# Fitting a nanobody to a DUF192 protein

The surface this nanobody covers is largely hydrophobic: a short helical stretch and neighboring loops rich in phenylalanine, methionine and leucine, with a few polar side chains among them. It belongs to a DUF192 domain-containing protein from a Candidatus Woesearchaeota archaeon. All structures and binding effects here are model predictions, not experimental findings.

Target sequence: MITNETKSKVLAKDVIICDNVWLSMRGLMFRKELQKGQALLIDLHKDRSAGIHMFFVNFPIDVIWLNSEKLVVESIEDVKPFTLKDPKKFARYILELPKGTLKQKPVSFGDRFTFGLR

Starting nanobody: EVQLVESGGGQVETGGSLRLSCQASGSLSSIFLVAWFRQRPGKEREFVATILVGDGITTYGSSVKGRFTISRDNAKSTVYLQMNSLKPEDTAVYYCYARQGYDSSWGQGTQVTVSS

Backbone model:
């Protein structure tokens, strides 16, 4: 479960975890569109300058970058297929959500998130 | 970090062909994907083509589909972009991009100029 603790909002209950380099590189490639309440969570294992790619991802998404303290450092709504998005800051976690999630449940820089990495 | 060197750019007339090369440091087998992007004058960098190195699956931008072909030669650690039926609107700096593990790299770019 992915929760914005600062705003007391649950963003996702069904989470796909990418905790190794192979899963992280594939991400949402060749998958069906994310449904409401679903998310993909990438753990990069330390703060790094790591962007996302939308190659072979045929639907738009919303994206949140979190640092090692699980604080929001950047977010982007409506990331389109065939694009690259690089964060301006280092992050450890990348959270990929259905398009529209951030419109309904906005985040601010420094918001604290909670989630398990099992 | 993988280093990428593009070559094969130049000047060509409308309807002509060019083949761009993107040579990677080390083995292509360590690279997840390679993509070509281009930046036309006064425009943002845009997607052209990509190949998954492991299985050879490709996709193309709509403006180049049917005219451009991306391919790889693992023995030479090189990815190619064959550009056929070139148009003046294909004039741009072409950049090679690669993802390897958590890292990504860009080449320095090669100029393609298509004259009327």
């Amino acid at each position: 479960m992915i929760t914005n603790e600062t705003k007391s909002k649950v963003l996702a209950k069904d989470v796909i975890i990418c905790d190794n380099v192979w899963l992280s590189m594939r991400g949402l490639m060749f998958r069906k569109e994310l449904q409401k309440g679903q998310a993909l969570l990438i753990d990069l294992h330390k703060d790094r300058s790591a962007g996302i790619h939308m190659f072979f991802v045929n639907f738009p998404i919303d994206v949140i970058w979190l640092n090692s303290e699980k604080l929001v450092v950047e977010s982007i709504e409506d990331v389109k297929p065939f694009t690259l998005k690089d964060p301006k800051k280092f992050a450890r976690y990348i959270l990929e959500l259905p398009k529209g999630t951030l419109k309904q449940k906005p985040v601010s820089f420094g918001d604290r998130f909670t989630f398990g990495l099992r | 970090e993988v280093q990428l060197v593009e070559s094969g750019g130049g000047q060509v007339e409308t309807g002509g062909s060019l083949r761009l090369s993107c040579q990677a440091s080390g083995s292509l087998s360590s690279i997840f994907l390679v993509a070509w992007f281009r930046q036309r004058p006064g425009k943002e960098r845009e997607f052209v083509a990509t190949i998954l190195v492991g299985d050879g699956i490709t996709t193309y931008g709509s403006s180049v589909k049917g005219r451009f072909t991306i391919s790889r030669d693992n023995a030479k650690s090189t990815v190619y972009l064959q550009m056929n039926s070139l148009k003046p609107e294909d004039t741009a700096v072409y950049y090679c991009y690669a993802r390897q593990g958590y890292d990504s790299s860009w080449g320095q770019g090669t100029q393609v100029t298509v004259s009327s």

Numbering runs sequentially along each chain, without an antibody numbering scheme. Each variant is built on and compared with the reference, the best design so far.

## Variant 1

What happens with L to Q at position 33 in CDR1, together with T to V at position 59 in CDR2?

Result: Predicted binding is much weaker. Binder L33 lies against target H53 and F55, whereas Q33 keeps only F55. V59 meets target F56 and F82 just as threonine does. Binder T50 loses target F55, although R99 gains hydrogen bonds to target H53 and the M25 backbone. A polar amide may suit this aromatic patch poorly, but neither mutation is tested alone.

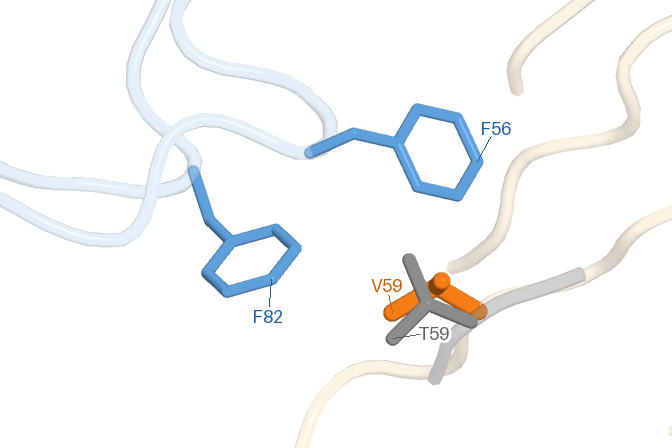
T to V at position 59 beside target F56 and F82, with the old side chain gray, the new one orange and target residues blue. Only one of the repeated predictions is pictured each time, with dashes for its possible hydrogen bonds; a bond that most other predictions lack is treated as absent in the text.

## Variant 2

How does T to M at position 58 in CDR2 affect the design?

Result: Predicted affinity is essentially unchanged, and the reference stays. Both side chains only graze target F56, so methionine's extra length apparently finds little to grip.

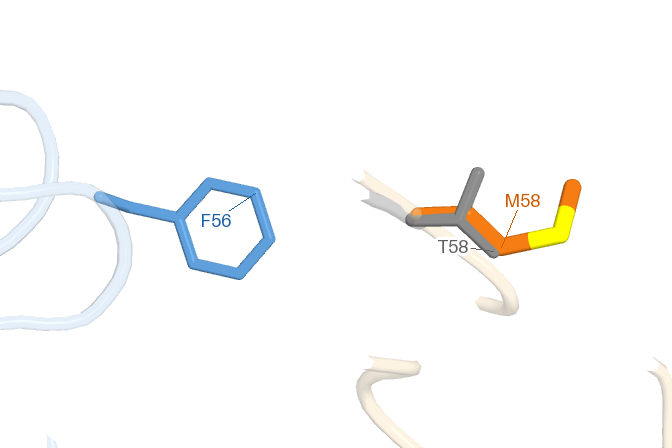
T to M at position 58, with target F56.

## Variant 3

What follows from S to K at position 104 in CDR3?

Result: Predicted affinity rises, and this variant becomes the reference. Serine makes no lasting contact with the target, while the longer, positively charged lysine forms a salt bridge with target D86. Reaching this polar edge of the site plausibly outweighs the lost contact between binder R99 and target H53.

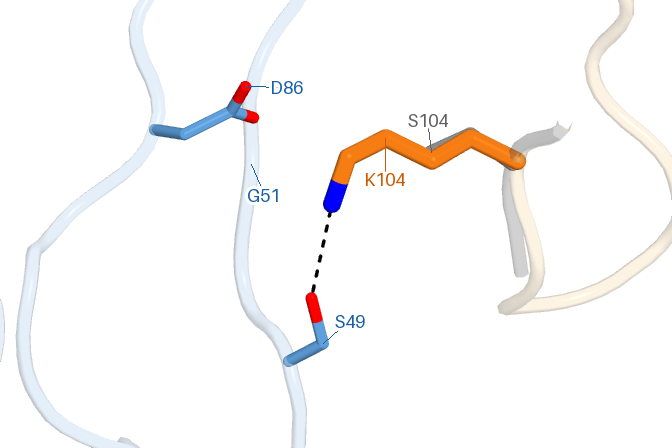
S to K at position 104, with target S49, G51 and D86.

## Variant 4

What is the effect of L to F at position 52 in CDR2?

Result: The mutation is predicted to impair binding severely. Phenylalanine touches the same target residues as leucine, M29, F30 and F56, and binder I57 even gains target F30. The contacts do not explain the drop, though a rigid ring may fit badly where a branched chain sits comfortably.

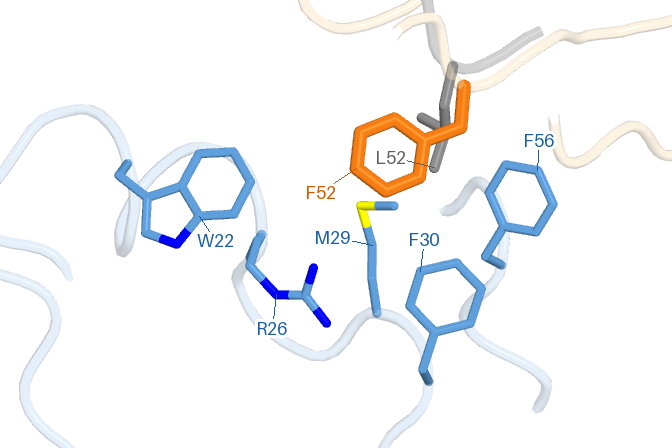
L to F at position 52, with target W22, R26, M29, F30 and F56.

## Variant 5

How does the design respond to T to S at position 50 in CDR2?

Result: Predicted affinity falls. Threonine rests against target F55 and F56, but serine, one methyl group smaller, scarcely reaches them. Binder L33 also loses target H53. The methyl probably supplies useful nonpolar contact with the two rings.

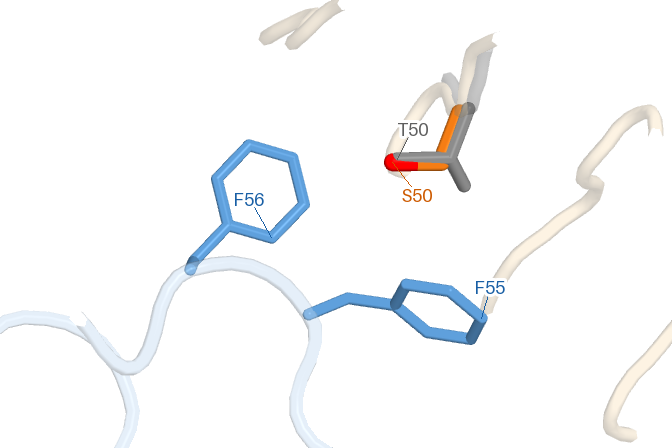
T to S at position 50, with target F55 and F56.

## Variant 6

What does G to Y at position 101 in CDR3 do?

Result: Predicted binding is weaker. Tyrosine settles against target V21 and M25, which glycine only brushes, but neighboring binder Y102 loses its hydrogen bond to the target V21 backbone. Glycine may allow a loop shape that positions Y102, an advantage the added packing does not replace.

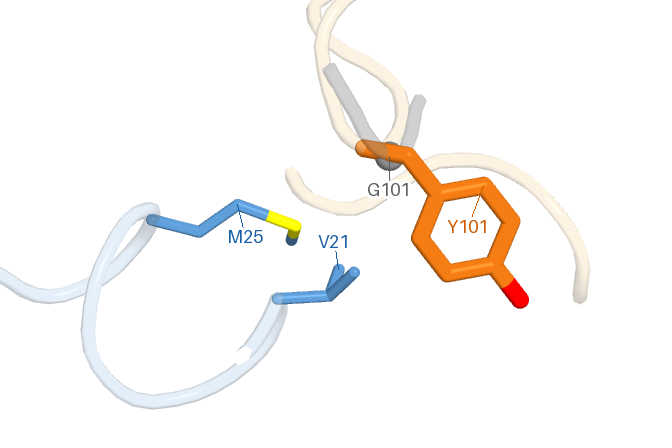
G to Y at position 101, with target V21 and M25.

## Variant 7

How does K to L at position 104 compare with the reference?

Result: Predicted affinity decreases. The salt bridge to target D86 disappears, and leucine makes only glancing contact with target G51 and D86. A purely hydrocarbon side chain seems a poor partner for this polar edge.

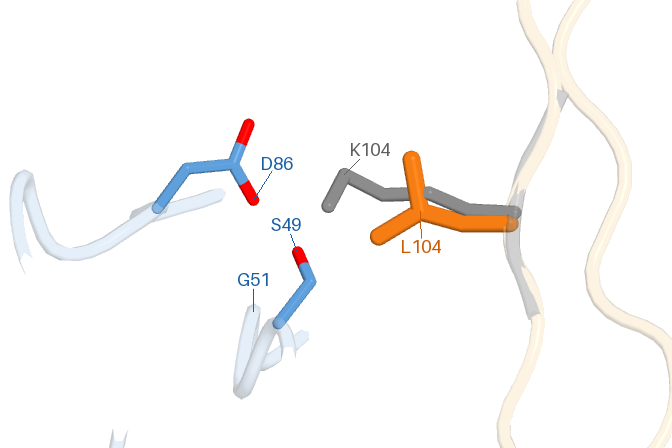
K to L at position 104, with target S49, G51 and D86.

## Variant 8

What comes of Y to N at position 102 in CDR3?

Result: The change is predicted to impair binding. Tyrosine lies against target V21, L44 and R48 and hydrogen-bonds to the V21 backbone. N102 has only a backbone hydrogen bond to R48. Binder D103 gains a salt bridge with target R48, while L33 loses target H53. The new polar links apparently cannot replace the ring's broad contact.

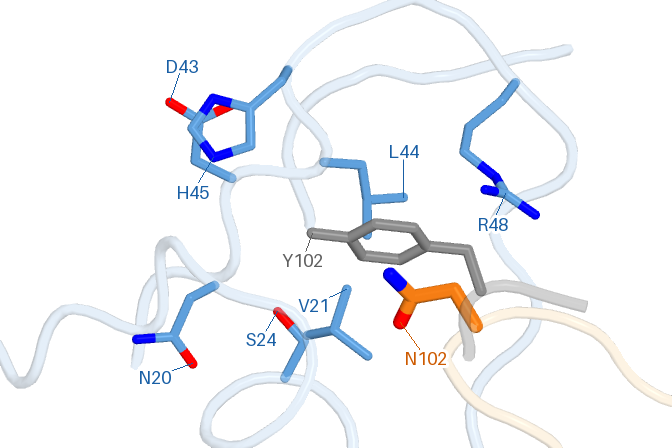
Y to N at position 102, with nearby target residues including V21, L44 and R48.

## Variant 9

What happens when L to Y at position 33 accompanies Y to I at position 102?

Result: Predicted affinity falls sharply. The complex cannot be modelled with confidence, so the new contacts are unknown. In the reference, L33 meets target H53 and F55, and Y102 meets target V21, L44 and R48. Both ends of that footprint change at once, and blame cannot be assigned to either mutation.

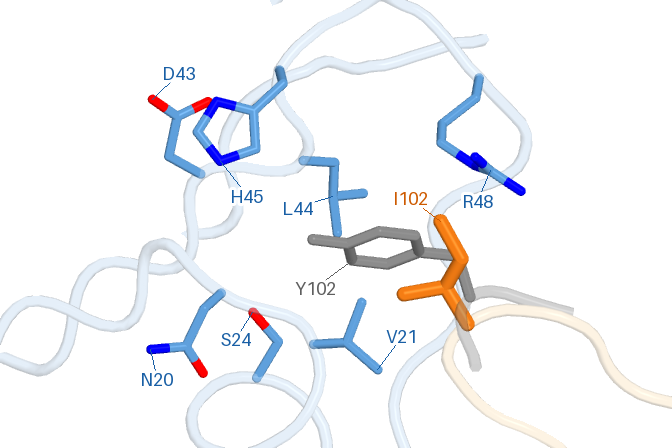
Y to I at position 102, with nearby target residues including V21, L44 and R48.

## Variant 10

How does F to V at position 32 in CDR1 fare?

Result: Predicted binding weakens. Phenylalanine spans target M25 and M29, while valine reaches only M25, and binder L33 loses target H53. Methionines pack well against aromatic rings, and valine is probably too short to serve both.

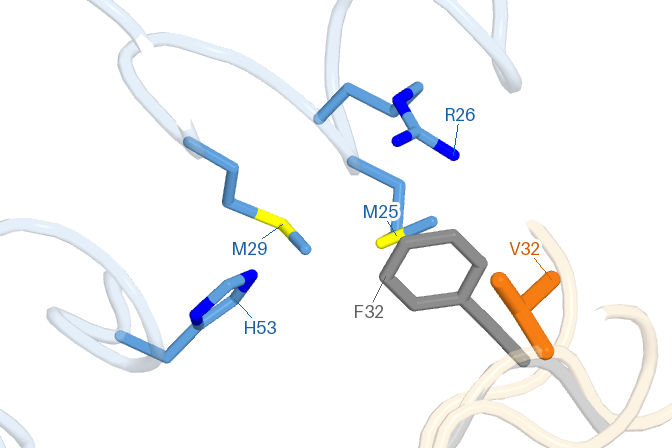
F to V at position 32, with target M25, R26, M29 and H53.

## Variant 11

What is the combined effect of T to V at position 50 and T to M at position 58?

Result: The pair is predicted to improve binding, and both mutations enter the reference. V50 keeps threonine's contacts with target F55 and F56, M58 still only skims F56, and binder I57 gains target F30. Since M58 alone makes little difference in variant 2, valine is the likelier contributor. It keeps threonine's shape but replaces the hydroxyl with a methyl, which should suit two phenyl rings.

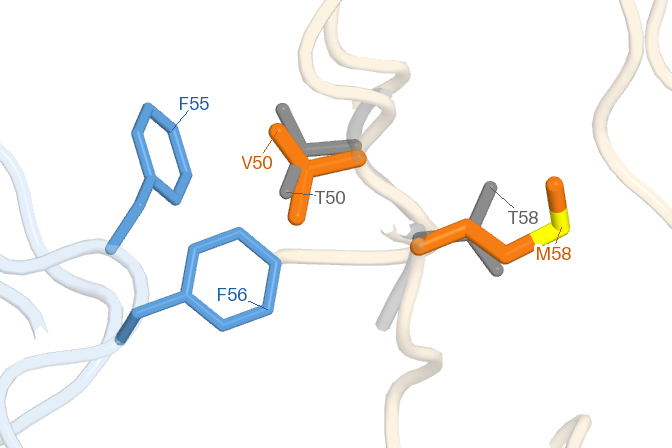
T to V at position 50 and T to M at position 58, with target F55 and F56.

## Variant 12

What does K to H at position 104 change?

Result: Predicted binding stays about level, and lysine is retained. In the current reference, K104 hydrogen-bonds to target S49 and both packs against and forms a salt bridge with target D86. Histidine is only marginally in touch with either, and binder L33 loses target H53. The contacts do not explain the tie. With leucine's result in mind, polarity may matter more here than the salt bridge itself.

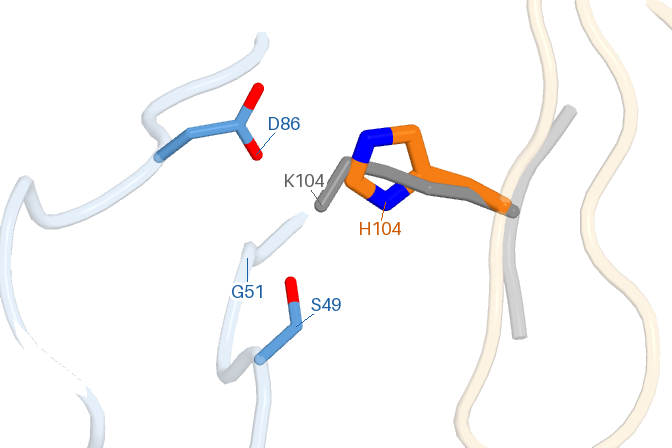
K to H at position 104, with target S49, G51 and D86.

## Variant 13

How does Y to R at position 97 in CDR3 play out?

Result: Predicted affinity drops. Tyrosine contacts target F55 and L84. Arginine keeps L84, gives up F55 and forms a salt bridge with target D86. Binder K104 loses its own bridge to D86 and shifts toward target G51 and the S49 backbone, while R99 trades its hydrogen bond to the target G51 backbone for contact with M25. The likely cost is losing aromatic packing on F55 for a salt bridge that merely changes hands.

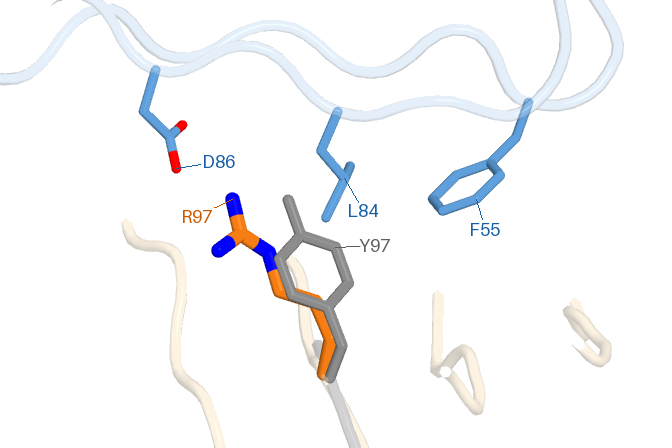
Y to R at position 97, with target F55, L84 and D86.

## Variant 14

What follows from V to Y at position 50 together with R to I at position 99 in CDR3?

Result: Predicted binding is far weaker. Y50 keeps target F55 and F56, adds F82 and hydrogen-bonds to the F56 backbone. I99 exchanges arginine's hydrogen bond to the target G51 backbone for packing against M25 and H53, and binder K104 picks up G51. However, binder L33, A35 and I57 lose target H53, F55 and F30, respectively. The bulky tyrosine may push its neighbors off the surface, though this variant alone cannot separate the mutations.

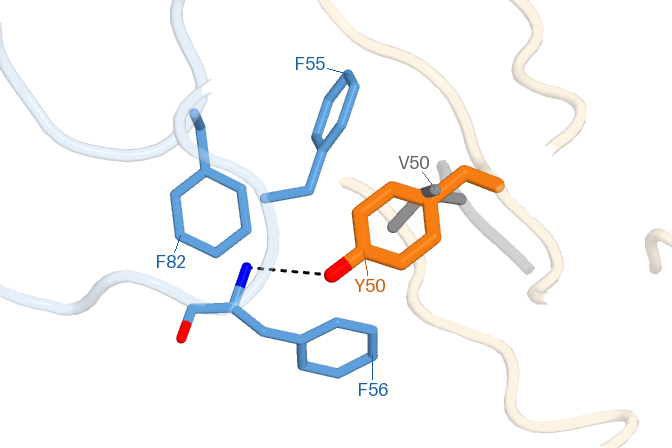
V to Y at position 50, with target F55, F56 and F82.

## Variant 15

How do A to F at position 35 in CDR1 and K to Y at position 104 act together?

Result: Predicted affinity decreases steeply. F35 touches target F55, as alanine does, but binder L33 and V50 both lose F55, and L52 loses target F56. Y104 hydrogen-bonds to target S49 but lacks lysine's contacts with D86. Crowding around F55 is a plausible cause, although either mutation could contribute.

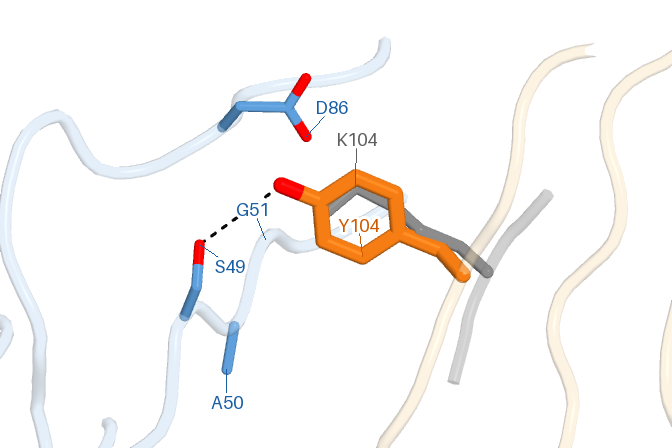
K to Y at position 104, with target S49, A50, G51 and D86.

## Variant 16

What does R to I at position 99 do on its own?

Result: Predicted affinity increases, and the mutation is kept. Arginine's hydrogen bond to the target G51 backbone gives way to isoleucine packing against target M25 and H53. Binder K104 now touches G51 and hydrogen-bonds to its backbone, giving up its S49 hydrogen bond and D86 salt bridge, and L33 loses target H53. A compact hydrophobic side chain seems to suit this spot better than a long charged one. This also points to Y50 as the liability in variant 14.

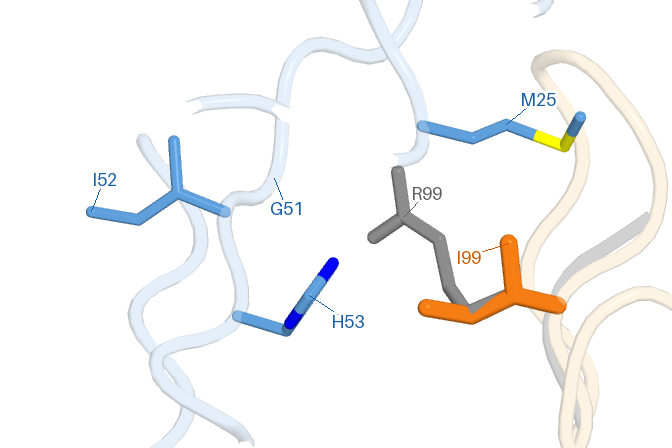
R to I at position 99, with target M25, G51, I52 and H53.

## What the target wants

Variant 16 is the best design overall, carrying V50, M58, I99 and K104. Its interface is modelled with confidence, and its predicted binding is much stronger than that of the starting nanobody.

Final nanobody: EVQLVESGGGQVETGGSLRLSCQASGSLSSIFLVAWFRQRPGKEREFVAVILVGDGIMTYGSSVKGRFTISRDNAKSTVYLQMNSLKPEDTAVYYCYAIQGYDKSWGQGTQVTVSS

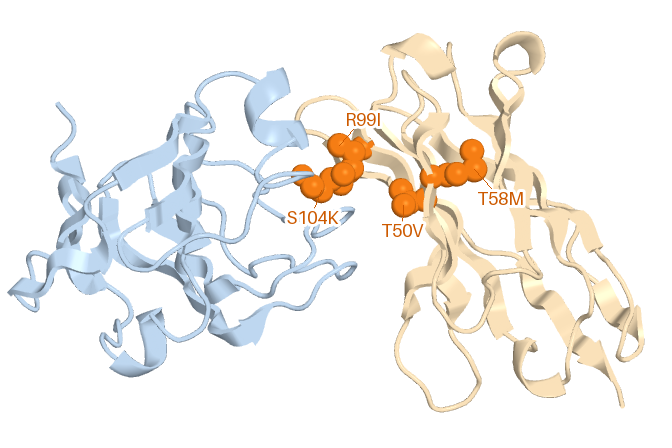
The final complex, with the target pale blue, the binder pale orange and side chains that differ from the start as orange spheres.

The predictions favor a closely fitted hydrophobic face around target F55 and F56. Binder L33, A35, V50 and Y97 surround F55, joined by framework F37 and F47, while V50, L52, I57 and T59 cover F56. Framework W106 rests on target L84. Position 50 does best with a small, branched, nonpolar side chain, position 52 with leucine rather than phenylalanine, and position 97 with tyrosine rather than arginine.

Along the target helix, the predictions favor aromatic rings at binder positions 32 and 102, hydrophobic isoleucine at 99 and glycine at 101. Position 104 prefers a polar side chain such as lysine or histidine, with no strict need for a salt bridge, and position 58 appears tolerant.

The changes to avoid, by these predictions, are shrinking the side chains at 32, 50 or 102, putting leucine at 104, and adding rings at 50, 52 or 101. Replacing L33 or enlarging A35 also looks risky, though the evidence comes only from paired mutations.